Client: The target is a bacterial ASCH domain-containing protein: MKGLIIKPNWADLILSGKKTWEIRGSNTKIRGTIALIKSGTGMIFGTAVLTKSFHVTQTALDQGFRNHRIPETVEITYEKPHVWELTAVKRFEEPIPYTHPKGAVIWVNLPDELF

The starting design is a 92-residue minibinder: QNLADAFPFSGTEEEEAVKDFLELVWLGLEDDQKERLRKALKGLEDLEFEFESEDGAKRKLEIRRKGDRLYIKLEAKDADGESYYESYWVRV

Where do they meet?

Consultant: The binder's first helix and several strands gather around the target's H100 to W107 stretch, mostly loop. Its fourth strand also reaches target R24, S26, T28, K29, T77 and Y78. All structures and outcomes here are computed predictions, not measurements, and real binding may differ.

Client: Round 1 changes G to Q at position 28 and R to I at position 59. What happens?

Consultant: Binder G28 grazes target K102 and G103, while R59 lies against target A104 and V105, hydrogen bonding to the latter's backbone. Predicted affinity falls, and no reliable pose emerges. Crowding or a lost hydrogen bond could be responsible.

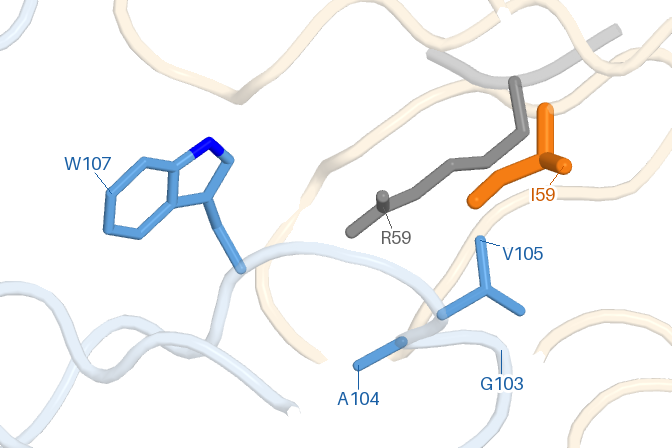
R to I at position 59 near target G103, A104 and V105, with the old side chain gray, the new orange and target residues blue. Only one of the repeated predictions is pictured each time, with dashes for its possible hydrogen bonds; the text follows the consensus of the predictions, so the two can differ.

Client: What about Y to S at position 84 and Y to E at position 85?

Consultant: On the fourth strand, Y84 contacts target T28, I106 and W107, and Y85's backbone hydrogen bonds to target S26. Predicted affinity is about unchanged, so the starting design stays. S84 only skims the target, but E85 keeps the backbone bond, which presumably needs no particular side chain.

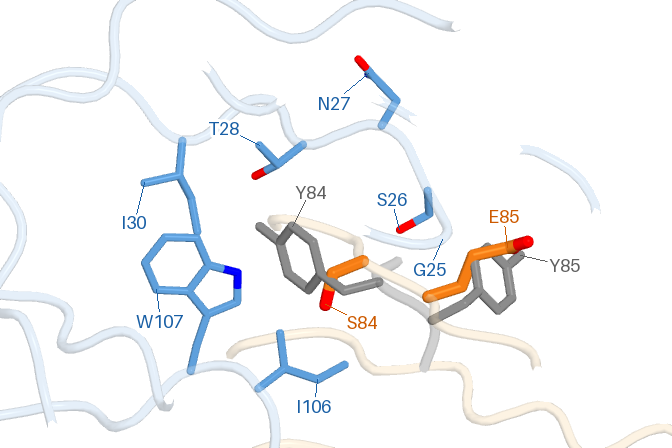
Y to S at position 84 and Y to E at position 85, near target S26, T28 and W107.

Client: And E to W at position 54?

Consultant: This loop glutamate rests on target P101 and K102, hydrogen bonding to the latter's backbone. The variant ranks lower and cannot be placed confidently. Tryptophan may be too bulky here.

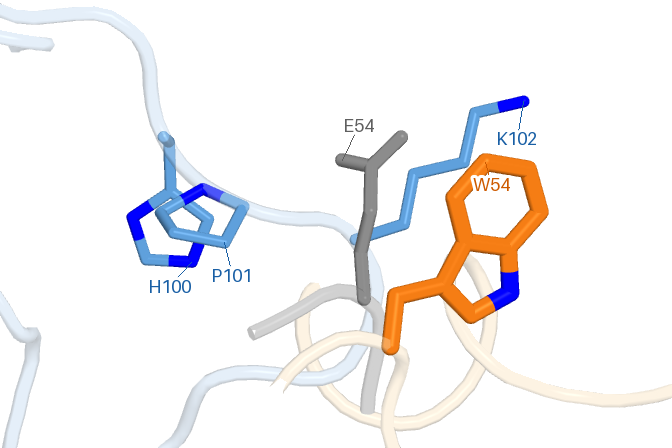
E to W at position 54, beside target H100, P101 and K102.

Client: Then E to D at position 54?

Consultant: The same contacts are at stake, and predicted affinity holds steady, so E54 stays. Aspartate keeps the packing and the backbone pairing with target K102, suggesting either acidic residue fits.

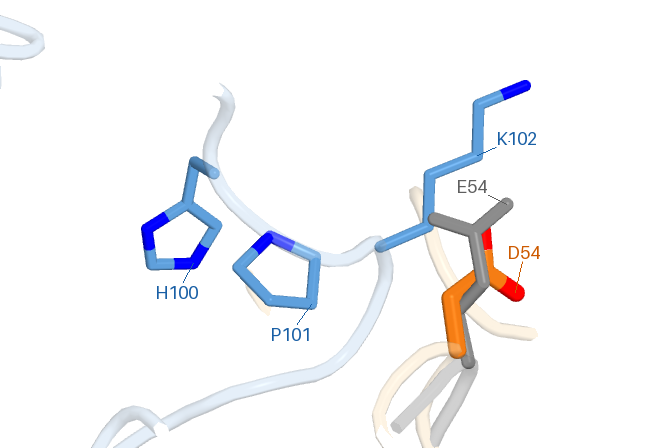
E to D at position 54, beside target H100, P101 and K102.

Client: Round 5 pairs Y to H at position 84 with E to P at position 86.

Consultant: Y84 touches target T28, I106 and W107; E86 forms a salt bridge with target R24 and a hydrogen bond with Y78. Predicted affinity decreases, with no dependable pose. Proline lacks a backbone NH and may disrupt the strand, though histidine could contribute.

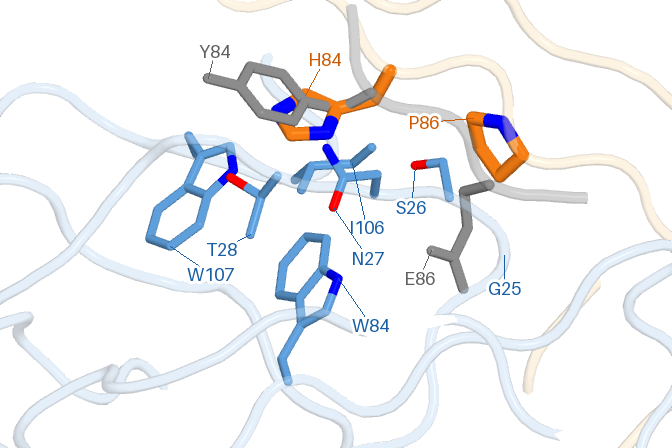
Y to H at position 84 and E to P at position 86, near target T28, I106 and W107.

Client: How about Y to N at position 85 and S to F at position 87?

Consultant: Y85 bonds to target S26, and S87 brushes target T77 and Y78. The ranking is similar, and neither mutation is kept. N85 preserves the backbone bond and F87 reaches target E79, perhaps offset by binder R59 losing its hydrogen bond.

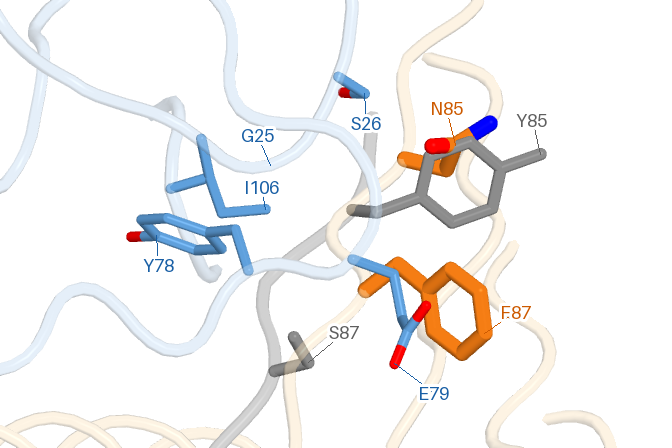
Y to N at position 85 and S to F at position 87, near target S26, Y78 and E79.

Client: Next is A to E at position 79.

Consultant: This loop alanine has no stable target contact. Predicted affinity rises, making this the best design so far. Glutamate has no stable contact either, so the contacts leave the gain unexplained.

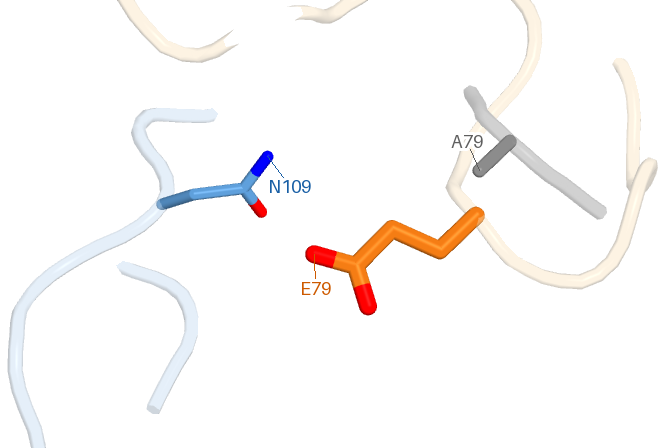
A to E at position 79, with target N109.

Client: Round 8 adds D to E at position 78 and E to Y at position 82.

Consultant: D78, on the third strand, grazes target K2 and I30, while E82 forms a salt bridge with target K29. Predicted affinity increases sharply, and both mutations carry forward. E78 lies against target W107; Y82 covers target N27 through K29 and hydrogen bonds to N27. Binder Y84 also gains a hydrogen bond to target T28, and binder L24 reaches target I5. Longer side chains may improve the fit, but neither earns separate credit.

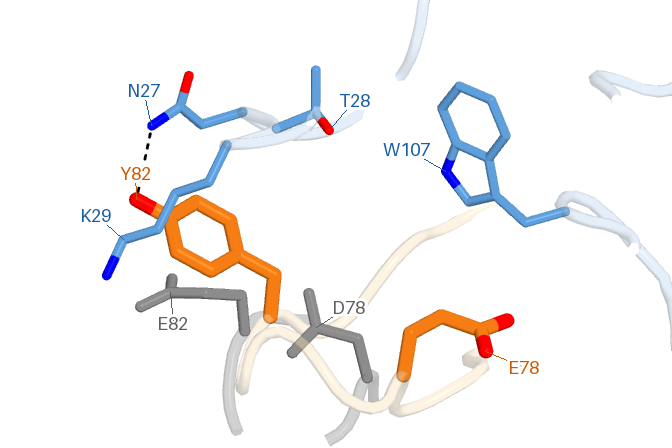
D to E at position 78 and E to Y at position 82, near target N27, K29 and W107, with the old binder overlaid on the new pose.

Client: What of S to E at position 53 and L to Y at position 74?

Consultant: These strand residues touch target G103 and V105, respectively. The variant ranks far lower than the best design so far. E53 bonds to target A104's backbone and Y74 reaches target I106, but binder E54 loses its backbone pairing with target K102. The larger residues may displace the target loop.

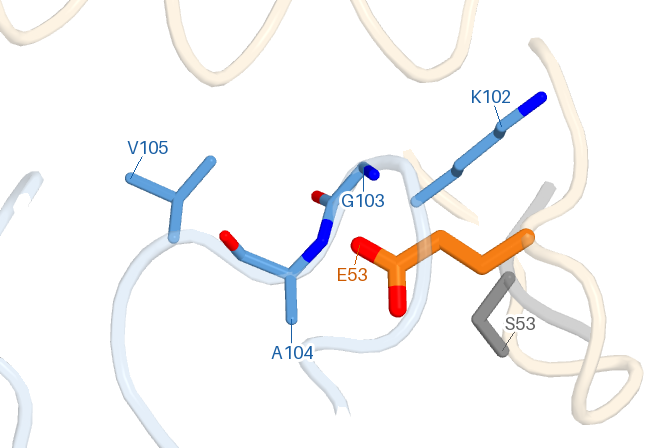
S to E at position 53, beside target K102 through V105.

Client: Round 10 has D to E at position 20 and Y to E at position 85.

Consultant: Helix residue D20 skims target S39, and Y85 rests on target S26. Predicted affinity falls steeply. E20 only brushes target S39 and G40, E85's backbone bonds to S26, and binder L24 loses target I5. E85 was tolerated earlier, which casts suspicion on E20, although the surrounding sequence differed.

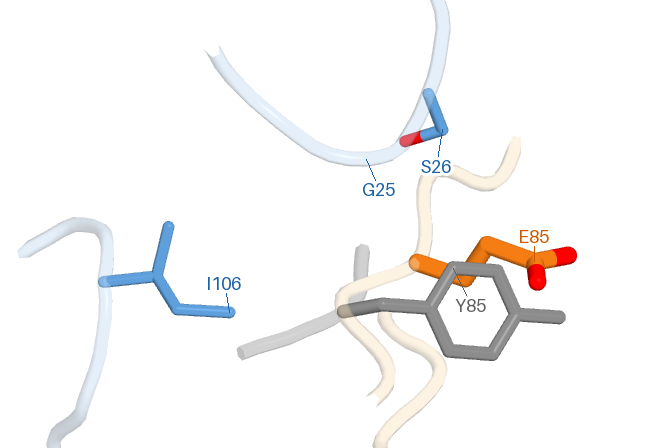
Y to E at position 85, near target G25, S26 and I106.

Client: And Y to L at position 84, alone?

Consultant: Binder Y84 now hydrogen bonds to target T28 and sits against target W84 and W107. There is a large decrease in predicted affinity. Leucine contacts target S26 instead. Serine was tolerated before the T28 bond appeared, so tyrosine's ring and hydroxyl probably matter more in the current arrangement.

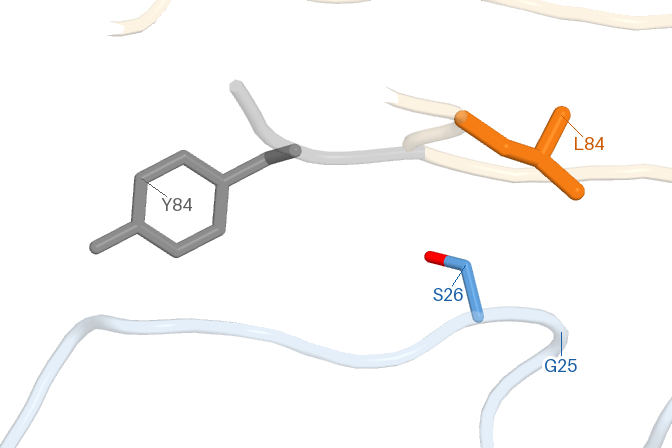
Y to L at position 84, near target G25 and S26, with the old binder overlaid on the new pose.

Client: Round 12 changes E to R at position 13 and E to D at position 14.

Consultant: Both helix glutamates lightly touch target K7. The design ranks much lower, and neither replacement holds a target contact. Weaker attraction to that lysine is plausible, but such faint contacts explain little.

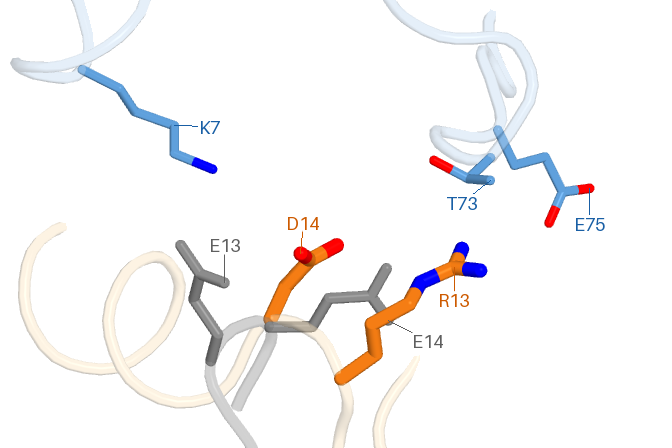
E to R at position 13 and E to D at position 14, near target K7, T73 and E75, with the old binder overlaid on the new pose.

Client: What does R to E at position 59 do?

Consultant: R59, on the second strand, now hydrogen bonds to target G103's backbone. Predicted affinity decreases greatly. E59 bonds to target V105's backbone instead, while binder Y82 and Y84 lose their hydrogen bonds. Glutamate cannot donate to a carbonyl as arginine can, so the binder may shift.

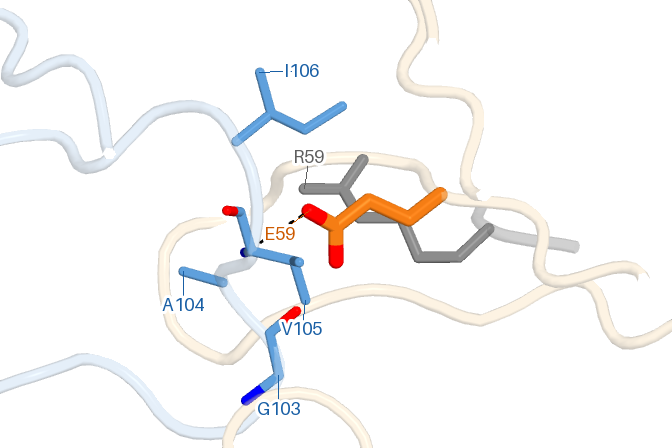
R to E at position 59, beside target G103 through I106.

Client: Round 14 combines F to L at position 49 with Y to E at position 82.

Consultant: F49, on the first strand, has no lasting target contact; Y82 covers target N27 through K29. This ranks higher and becomes the best design so far. E82 restores the salt bridge to target K29, while L49 stays off the interface. Either charge pairing or internal packing could be responsible.

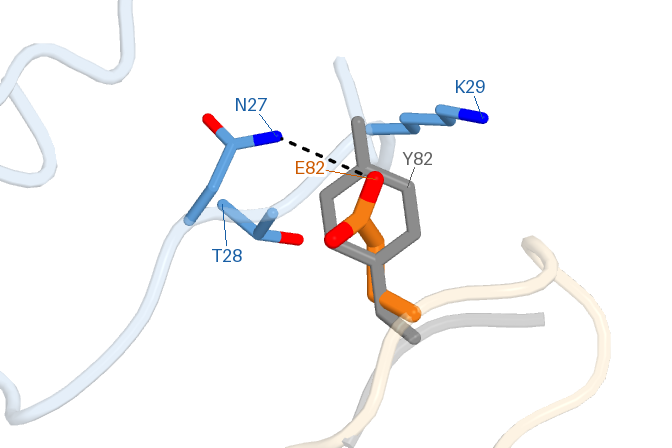
Y to E at position 82, beside target N27, T28 and K29.

Client: How about E to D at position 52 and E to F at position 86?

Consultant: E52 grazes target K102 and G103, and E86 hydrogen bonds to target Y78. Predicted affinity falls sharply. D52 loses touch, F86 turns to target V105 and I106, and binder L24 loses target I5 and H100. The new hydrophobic contacts apparently cannot repay those losses and the missing Y78 bond.

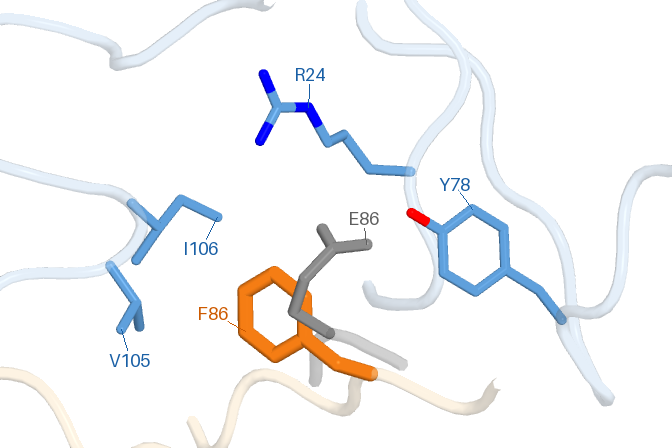
E to F at position 86, among target R24, Y78, V105 and I106.

Client: And F to W at position 51 with S to F at position 87?

Consultant: F51 brushes target G103 and V105, and S87 brushes target T77 and Y78. The pair ranks far lower. W51 bonds to G103's backbone and F87 settles against T77 and Y78, but binder E86 loses its packing there. Since F87 was tolerated earlier, tryptophan's bulk is a possible cause, though it is not isolated.

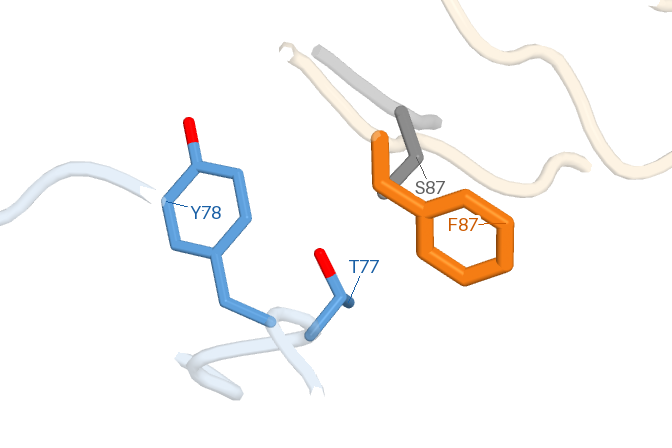
S to F at position 87, beside target T77 and Y78.

Client: Which design is best overall?

Consultant: The one from round 14, which ranks far higher than the start. It carries F to L at position 49, D to E at position 78 and A to E at position 79: QNLADAFPFSGTEEEEAVKDFLELVWLGLEDDQKERLRKALKGLEDLELEFESEDGAKRKLEIRRKGDRLYIKLEAKEEDGESYYESYWVRV

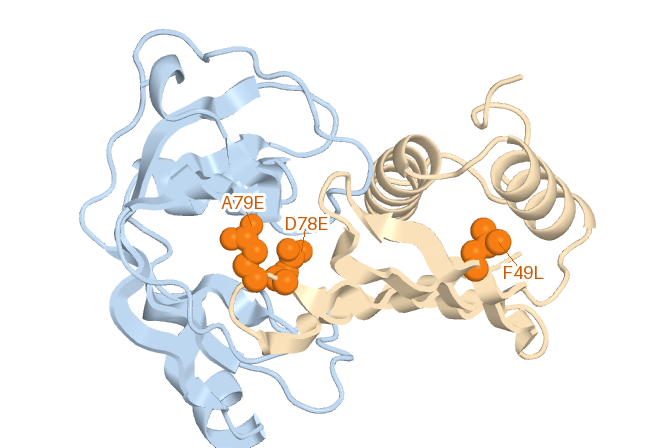
The final complex, with the target pale blue, the binder pale orange and side chains that differ from the start as orange spheres.

Client: What does this target want from a binder?

Consultant: The predictions favor leucines at binder positions 24 and 74 against target V105, an acidic residue at 54 pairing with target K102's backbone, and arginine at 59 bonding to target G103. They also favor tyrosine at 84 against target T28, W84 and W107, and glutamate at 86 bonding to target Y78. An acidic patch completes the final model: binder E78 lies on target W107, binder E79 now pairs with target K2, and binder D80 and E82 engage target K29.

They disfavor tryptophan at 54, glutamate at 59 and leucine at 84. Paired mutations also caution against extra bulk at 51, 53 and 74, replacing E86, or altering the helix's acidic residues.